# Mutations in an antibody Fv designed against a Bacillales Fe-S oxidoreductase

Target, an Fe-S oxidoreductase from Bacillales: MKFEIDEDAKQWIQSKGGQLMVKIVGVNACCAPGVQELLTLVGKPKDIGNYYEFRVGGLLIYVQRHITRKEKLILKLSGFGFFKAISVKIV

Starting Fv, numbered sequentially along each chain: VH: QVQLVQSGAEVKKPGESLKISCKGSGYDITEGWIGWVRQKPGKGLEWVGIISAGDGDIRYSPSFQGLVTFSADKSSSTAYLQWSSLQASDTAIYYCARYHIFGSSLIAFVWGQGTTVTVSS VL: QSVLTQPPSASGTPGQRVTISCSGGSSNIGSNGVNWYQQLPATAPKLLIYNNNKRRSGVSDRFSGSKSGTSASLAISGLQSVDEADYFCAALDSSTEGYLFGGGTKLTVL

Structure prediction before any mutation:
Amino acid sequence: MKFEIDEDAKQWIQSKGGQLMVKIVGVNACCAPGVQELLTLVGKPKDIGNYYEFRVGGLLIYVQRHITRKEKLILKLSGFGFFKAISVKIV
Amino acid sequence: QVQLVQSGAEVKKPGESLKISCKGSGYDITEGWIGWVRQKPGKGLEWVGIISAGDGDIRYSPSFQGLVTFSADKSSSTAYLQWSSLQASDTAIYYCARYHIFGSSLIAFVWGQGTTVTVSS
Amino acid sequence: QSVLTQPPSASGTPGQRVTISCSGGSSNIGSNGVNWYQQLPATAPKLLIYNNNKRRSGVSDRFSGSKSGTSASLAISGLQSVDEADYFCAALDSSTEGYLFGGGTKLTVL
């Protein structure tokens, strides 16, 4: 799996402890169609066995096993102030 | 499935305190944000604010700053909305919601059923 | 403060197309993605449209969203009686670092 991470995204993840998880937000019948895509959360997953672990540029990135290893992930800092987050795109 | 289950209806008098709850089921609320929304009888939706339950960071709407307090209990996966002194104007339905950011869009994608708070003398 | 303005009501007959407008400013709709929520009577709101024009899974393709400048629009084609509800636009506001809801539009199906 390949990663492209913007410099400001790296610095932001480092400021939050240097760990990021990438997961699929599951489709529920009622709840989250827009988050069927990928989302990111700061930190280490509790269910570590469901994730691949990657060391990228001094970061630990946990990628949920349902995401194929052949993909490239582009990670960018998005949002502002309190609402900053890492956006993820598969290429 | 991911759900938010809120505590039951409350009938209170002005000056009383109140703490209502929002329990996450099917996920851990430390993963992301929980926000609160007020709806007065016959009125629209008002954003009360948001808490990052994992790290405890809080953002209140300016209209609610100093009027309410947010908290979260990680061990029970429960968020709380609290008043120290209720007023009749606090009579409303209060929703909690799970928020996610997608690009520049902050979405409330899972909603609790609401808690009706009635404050009357 | 920043405000998202919606018409207080809208109406149409079954089969018609109805649009609901949402007007804001550069610090909210102009810079950030717009969401649309539906609230049926006596129920919690639910997300229909997010990030301007993306439909939530399970939402009919009769619903569509758009944005131009500081204004957004929700369109409902093939209007049905089950579409009778309150509709709210929402967006982040960069200047207050808060989340705004529009005042809501009550849609009546005649």
């Amino acid at each position: 799996m390949k990663f492209e991470i913007d410099e400001d995204a790296k610095q932001w993840i480092q400021s939050k402890g240097g760990q990021l998880m990438v997961k699929i937000v599951g489709v529920n019948a009622c709840c989250a169609p827009g988050v069927q895509e990928l989302l990111t959360l700061v930190g280490k997953p509790k269910d570590i066995g469901n994730y691949y672990e990657f060391r990228v540029g001094g970061l630990l990135i946990y990628v949920q096993r349902h995401i194929t290893r052949k993909e490239k992930l582009i990670l960018k800092l998005s949002g502002f102030g309190f609402f900053k987050a890492i956006s993820v795109k598969i290429v | 499935q991911v759900q938010l289950v809120q505590s039951g209806a409350e009938v209170k008098k002005p000056g009383e305190s109140l703490k209502i709850s929002c329990k996450g089921s099917g996920y851990d609320i430390t993963e992301g944000w929980i926000g609160w929304v007020r709806q007065k009888p016959g009125k629209g939706l008002e954003w009360v604010g948001i808490i990052s339950a994992g790290d405890g960071d809080i953002r209140y709407s300016p209209s609610f700053q100093g009027l309410v307090t947010f908290s979260a209990d990680k061990s029970s996966s429960t968020a709380y909305l609290q008043w120290s002194s209720l007023q009749a104007s606090d009579t409303a339905i209060y929703y909690c919601a799970r928020y996610h950011i997608f690009g520049s869009s902050l979405i409330a994608f899972v909603w609790g059923q609401g808690t009706t708070v009635t404050v009357s003398s | 403060q920043s405000v998202l303005t919606q018409p207080p009501s809208a109406s149409g007959t079954p089969g018609q197309r109805v649009t609901i407008s949402c007007s804001g400013g550069s610090s909210n709709i102009g810079s950030n993605g717009v969401n649309w929520y539906q609230q049926l009577p006596a129920t919690a709101p639910k997300l229909l449209i997010y990030n301007n024009n993306k439909r939530r899974s399970g939402v009919s393709d009769r619903f569509s969203g758009s944005k131009s400048g500081t204004s957004a629009s929700l369109a409902i084609s093939g209007l049905q009686s089950v579409d009778e509800a309150d509709y709210f636009c929402a967006a982040l506001d960069s200047s207050t670092e808060g989340y705004l809801f529009g005042g809501g539009t009550k849609l009546t199906v005649l």

All structures and binding effects described here were predicted by computation, not measured in the laboratory.

## Mutant 1

VH p.Ile101Phe/p.Phe109Trp with VL p.Glu97Ser gave a predicted loss against the starting sequence. In CDR-H3, Ile101 had packed against target Phe83 and Ala85, whereas the bulkier phenylalanine met Gly79 and Ala85. VH Trp109 newly reached target Val25, and CDR-L3 residue 97 exchanged target Phe80 for Phe83. Disturbed packing around these two target rings may have been responsible.

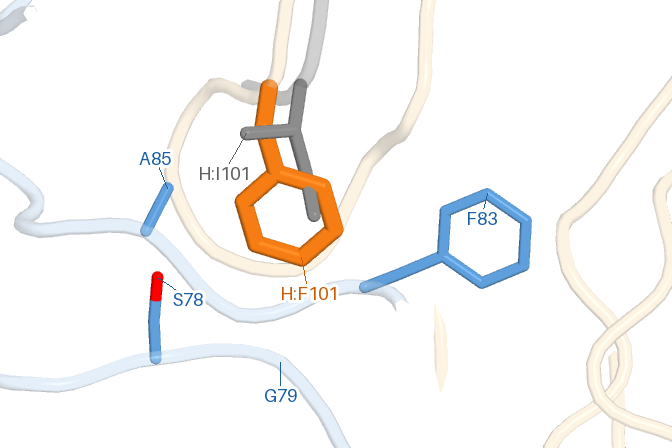
VH p.Ile101Phe near target Gly79, Phe83 and Ala85, with the old side chain gray, the new one orange and target residues blue. Dashes in these pictures mark polar contacts in a single prediction; the description keeps to bonds found in a majority of the models.

## Mutant 2

VH p.Phe109Trp alone left predicted binding essentially unchanged. Phe109 had no steady partner, while the larger indole packed against target Val25. The Fv shifted, and VH Glu31 met target Met21. These additions brought no net benefit, but the result suggested that the other two mutations had caused the loss in mutant 1.

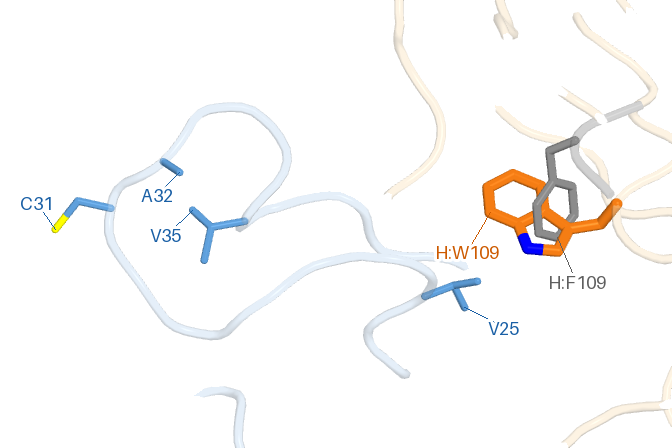
VH p.Phe109Trp near target Val25, Cys31, Ala32 and Val35.

## Mutant 3

VH p.Gly32Ser/p.Phe109Leu with VL p.Tyr50Arg was predicted to be neutral. Framework VL Tyr50 had lacked a stable contact, and arginine formed a salt bridge with target Glu37. The binding orientation shifted, VH Leu109 met target Ala29, and CDR-H1 residue 32 no longer grazed target Leu41. Exposed salt bridges often barely repay the cost of shedding water, which may have applied here.

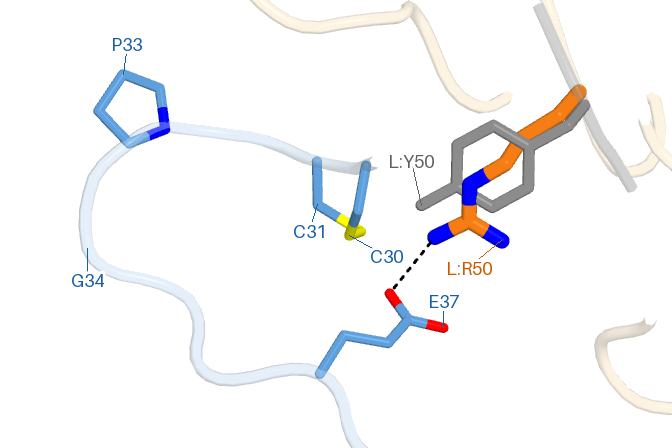
VL p.Tyr50Arg near target Pro33, Gly34 and Glu37.

## Mutant 4

A predicted loss followed VH p.Asp28Gly/p.Phe109Asp with VL p.Asp93Gly. Glycine removed the salt bridge from CDR-H1 Asp28 to target Lys46. VH Asp109 only brushed target Ala29 and Cys30, and VL residue 93 lost a marginal contact with target Phe80. As the Fv moved, VH Trp33 and Ile50 left target Phe82, and VH Phe102 left Glu37. New contacts with target Ser78, Phe80 and Lys84 apparently did not compensate.

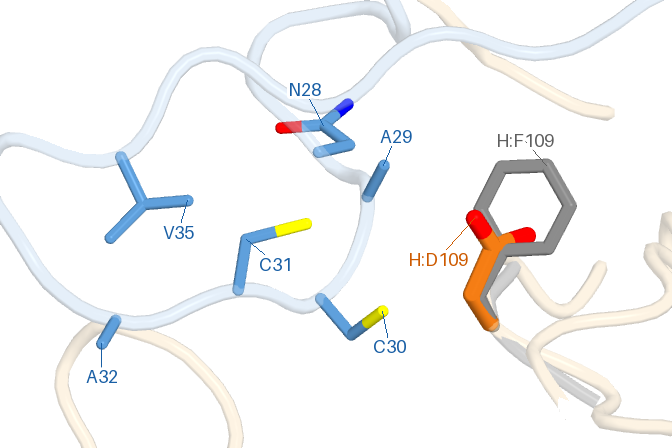
VH p.Phe109Asp near target Ala29, Cys30 and Cys31.

## Mutant 5

VL p.Gly98Thr produced a predicted gain and became the parent sequence. Both glycine and threonine made only faint contact with target Phe83, but neighbouring VL Glu97 acquired a hydrogen bond to the backbone of target Phe82. The benefit was probably indirect: replacing flexible glycine with a β-branched residue may have steadied CDR-L3.

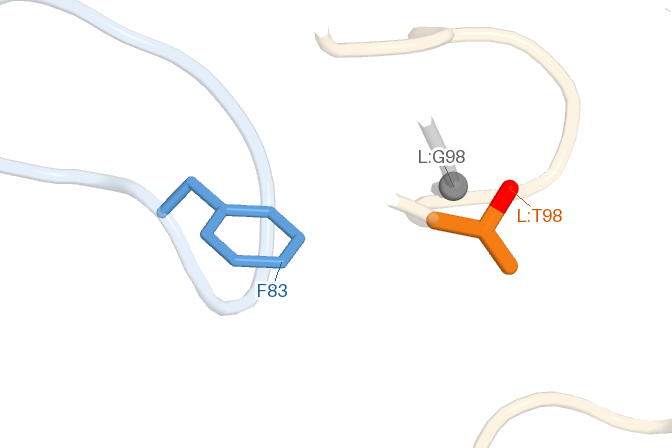
VL p.Gly98Thr beside target Phe83.

## Mutant 6

VH p.Ile101Val resulted in a predicted loss. One carbon shorter than isoleucine, valine kept target Ala85 but no longer packed against Phe83, although VH Val2 picked up target Val27 elsewhere. Since phenylalanine had also lost Phe83, the site appeared to require a particular length and shape as well as hydrophobicity.

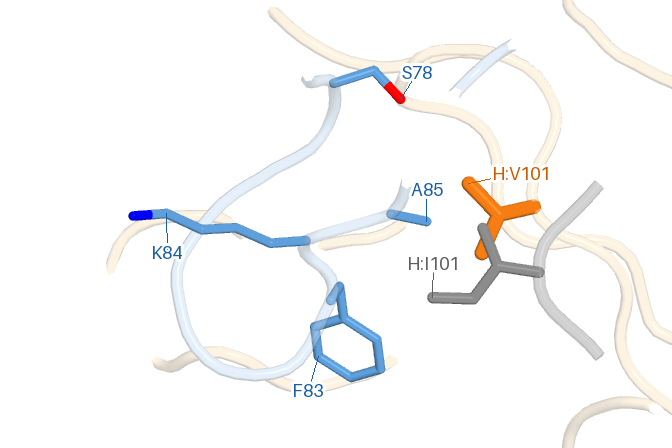
VH p.Ile101Val near target Phe83 and Ala85.

## Mutant 7

For VL p.Leu92Ile, the outcome was a predicted loss. This CDR-L3 leucine had contacted both target Phe80 and Phe83, but isoleucine retained only Phe83. VL Glu97 also lost its packing against Phe80 and its hydrogen bond to Phe82. Moving the branch closer to the backbone seemed to spoil the fit against this aromatic loop.

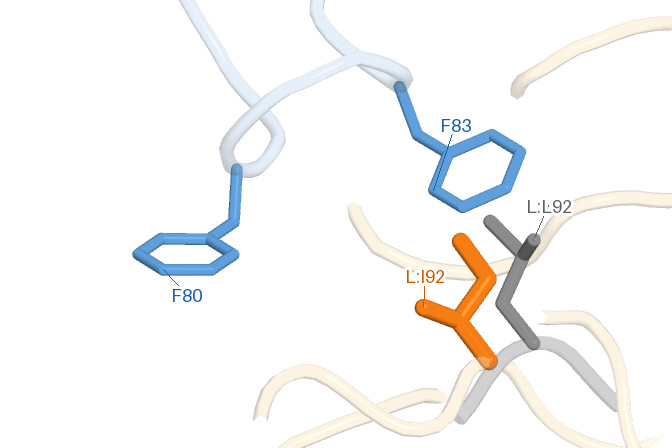
VL p.Leu92Ile near target Phe80 and Phe83.

## Mutant 8

VH p.Phe102Leu yielded a predicted gain and was carried forward. In the parent sequence, the CDR-H3 ring lay against target Val25 and Glu37. Leucine kept Val25 and exchanged the acidic neighbour for Leu39, plausibly a better match for a compact aliphatic side chain.

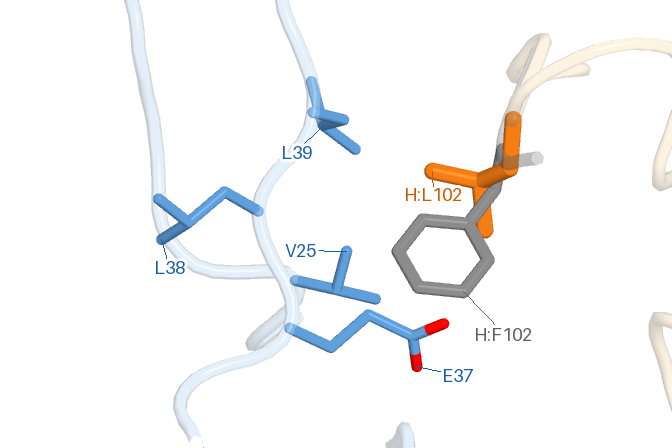
VH p.Phe102Leu near target Val25, Glu37 and Leu39.

## Mutant 9

VH p.Trp33Leu/p.Ser52Lys/p.Phe109Glu brought a predicted gain and became the parent sequence. CDR-H2 Ser52 had made no steady contact, whereas the long lysine packed against target Phe82 and hydrogen-bonded to its backbone. VH residue 33 remained peripheral, and VH residue 109 moved from target Val25 to Val27.

VH Ile107 and VL Tyr50 also engaged Val27, and VH Ile50 gained target Phe83, while VH Asp57 lost its packing on Phe82. Better coverage of both target loops could explain the result, but no single mutation could be credited.

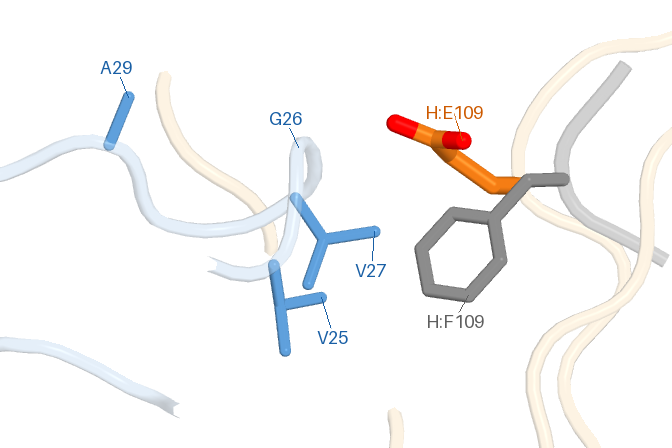
VH p.Phe109Glu near target Val25, Gly26 and Val27.

## Mutant 10

VH p.Leu102Phe/p.Leu106Ile with VL p.Leu92Phe caused a large predicted loss. VH Phe102 kept target Leu39 and added Val25, and CDR-H3 Ile106 kept target Phe83. VL Phe92, however, lost target Phe80, as did VL Ser94, and the VL Glu97 hydrogen bond disappeared. Despite new VH contacts with target Phe82 and Phe83, the CDR-L3 disruption and the reversal of mutant 8 may both have been costly.

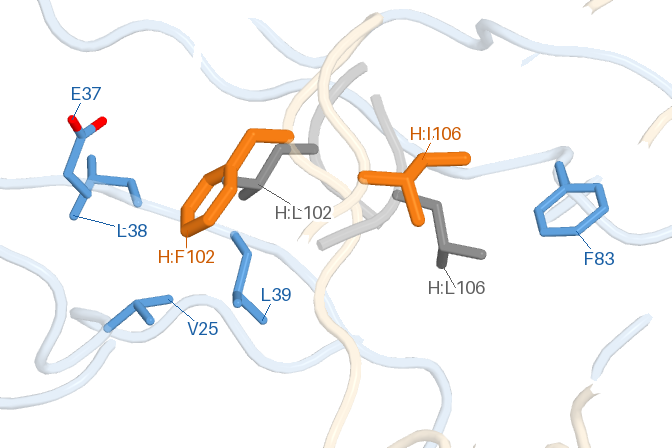
VH p.Leu102Phe/p.Leu106Ile near target Val25, Leu39 and Phe83.

## Mutant 11

VH p.Asp57Thr made no appreciable predicted difference, and the parent sequence was kept. The CDR-H2 aspartate had only skimmed target Lys16 and Phe82, and threonine skimmed Phe82 alone. VH Glu109 gained a hydrogen bond to the backbone of target Gly26. The charge at this edge position appeared dispensable.

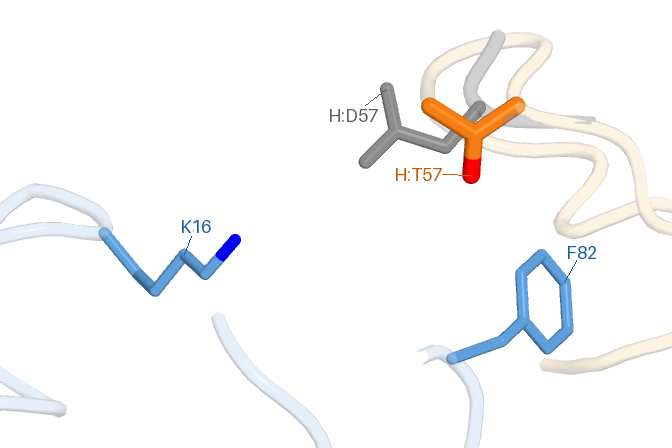
VH p.Asp57Thr near target Lys16 and Phe82.

## Mutant 12

With VH p.Ile58Thr, predicted binding stayed about level. Both side chains were at the fringe of target Phe82, although adjacent VH Asp57 now packed against it. This CDR-H2 position probably buried too little surface for its polarity to matter.

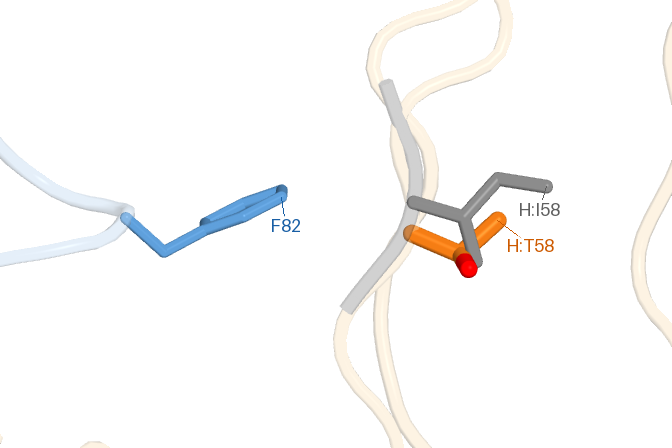
VH p.Ile58Thr beside target Phe82.

## Mutant 13

VL p.Tyr50Gln/p.Leu92Met/p.Glu97Phe led to a predicted loss. VL Gln50 kept target Val27 and hydrogen-bonded to Glu37, while VL Met92 preserved contact with target Phe80 and Phe83. VL Phe97 still met Phe80, but its nonpolar ring could not hydrogen-bond to the Phe82 backbone. VH Ile107 and Glu109 also left Val27. These losses apparently outweighed extra VH packing on Phe82 and the separation of positively charged VH Arg98 from target Lys23.

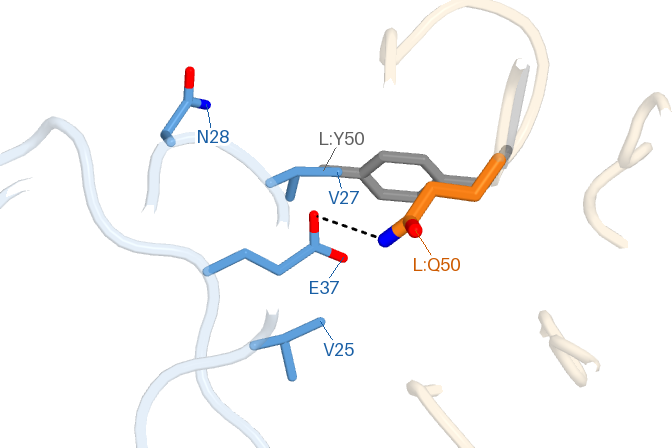
VL p.Tyr50Gln near target Val27 and Glu37.

## Mutant 14

A large predicted loss accompanied VH p.Arg59Ser/p.Leu102Ala with VL p.Leu92Pro. VH Ser59 still contacted target Phe82, but VH Ala102 was too short to reach target Leu39, and VL Pro92 kept Phe80 without Phe83. Contacts from VH Glu31 to target Met21, and from VH Ile107 and VL Tyr50 to Val27, also vanished. Removing two leucines probably weakened separate hydrophobic patches at once.

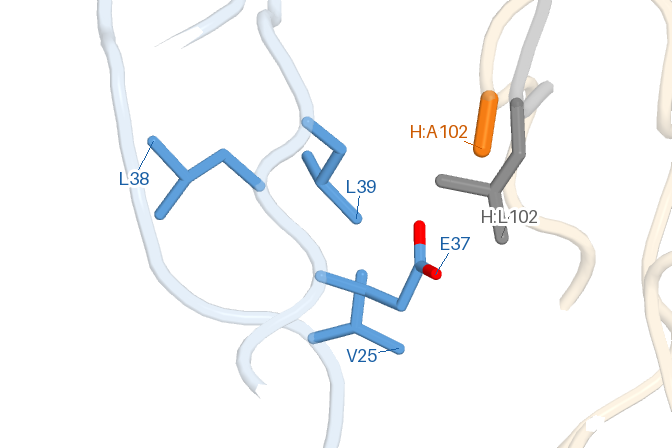
VH p.Leu102Ala near target Val25, Glu37 and Leu39.

## Mutant 15

VH p.Gly32Ala had a negligible predicted effect. The faint contact between glycine and target Leu41 disappeared. Neighbouring VH Glu31 packed against Leu41 instead but gave up its hydrogen bond to the backbone of target Lys46, and these changes may have offset each other.

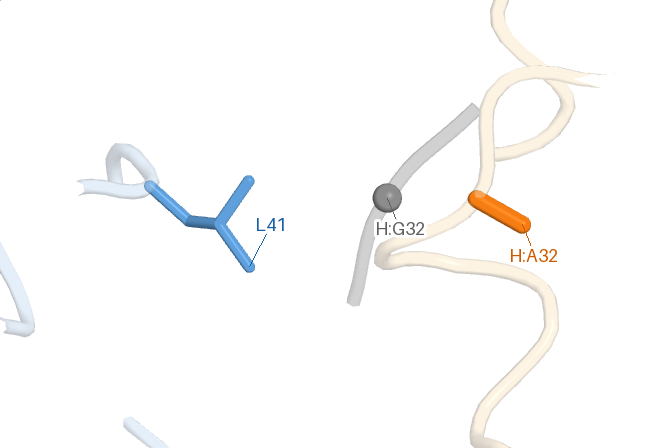
VH p.Gly32Ala beside target Leu41.

## Mutant 16

VL p.Asn32Arg gave neither a predicted gain nor a loss. The CDR-L1 asparagine had just reached target Phe80, whereas the longer arginine packed against it. VL Glu97 meanwhile lost its hydrogen bond to target Phe82. Either the effects balanced or that bond contributed little by itself.

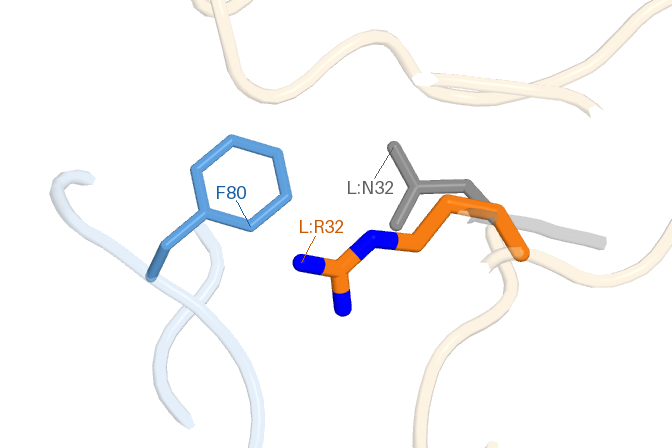
VL p.Asn32Arg beside target Phe80.

## Mutant 17

VH p.Asp57Asn/p.Arg59Asn/p.Ile107Thr showed a predicted loss. VH Asn57 remained marginal and VH Asn59 still packed against target Phe82, but the smaller, polar Thr107 in CDR-H3 lost target Val27. Position 57 had tolerated threonine, so the lost hydrophobic contact or the shortening of Arg59 seemed the likelier cause.

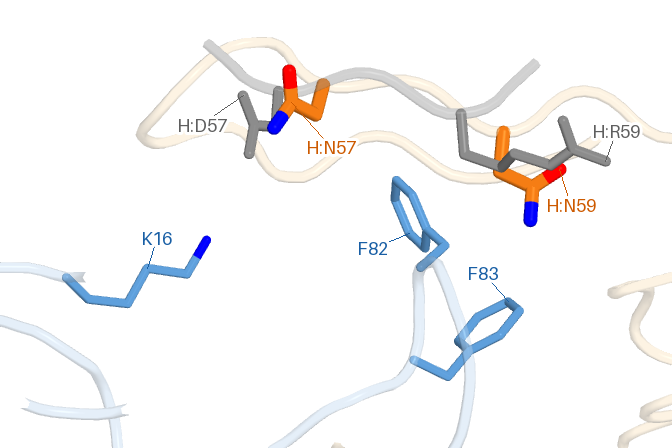
VH p.Arg59Asn/p.Asp57Asn near target Lys16, Phe82 and Phe83.

## Final design

Mutant 9 was the best design overall, carrying VH p.Trp33Leu/p.Ser52Lys/p.Phe102Leu/p.Phe109Glu and VL p.Gly98Thr. It showed a large predicted gain over the starting Fv, with a confidently modelled interface.

Final sequence: VH: QVQLVQSGAEVKKPGESLKISCKGSGYDITEGLIGWVRQKPGKGLEWVGIIKAGDGDIRYSPSFQGLVTFSADKSSSTAYLQWSSLQASDTAIYYCARYHILGSSLIAEVWGQGTTVTVSS VL: QSVLTQPPSASGTPGQRVTISCSGGSSNIGSNGVNWYQQLPATAPKLLIYNNNKRRSGVSDRFSGSKSGTSASLAISGLQSVDEADYFCAALDSSTETYLFGGGTKLTVL

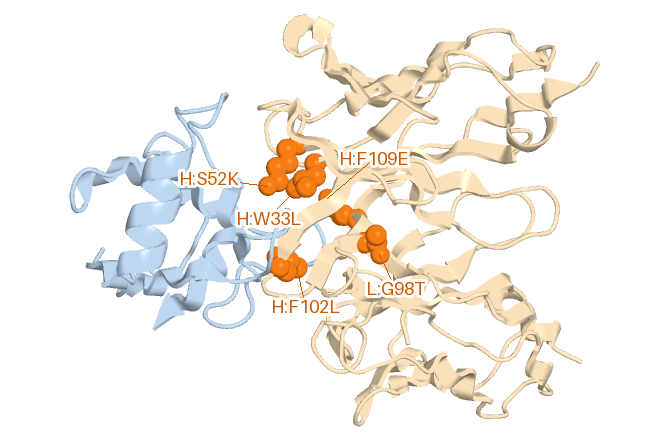
The final complex, with the target pale blue, the Fv pale orange and side chains that differ from the start as orange spheres.

## What the target wants from a binder

The predictions favored closely fitted aliphatic side chains against the target's Phe80–Phe83 loop. VL Leu92 spanned Phe80 and Phe83, while VH Ile101 spanned Phe83 and Ala85, supported at Phe83 by VH Trp47, Ile50 and Leu106. Target Phe82 accommodated long polar residues, with packing from VH Lys52 and Arg59 and hydrogen bonds to its backbone from VH Lys52 and VL Glu97. Threonine was preferred to glycine at VL 98.

Elsewhere, the models favored leucine at VH 102 against target Leu39, and nonpolar packing around target Val27 from VH Ile107 and VL Tyr50. Complementary charges completed the interface: VH Asp28 and Glu31 paired with target Lys46 and Lys23, and VL Lys54 with target Glu37.

The predictions argued against even conservative changes at VL Leu92 and VH Ile101, against phenylalanine at VH 102 and, less certainly, against shortening VH Leu102 or Ile107 or removing the Asp28 salt bridge. Mutations at the periphery, at VH 32, 57 and 58 and VL 32, offered little predicted benefit, even when they added a contact.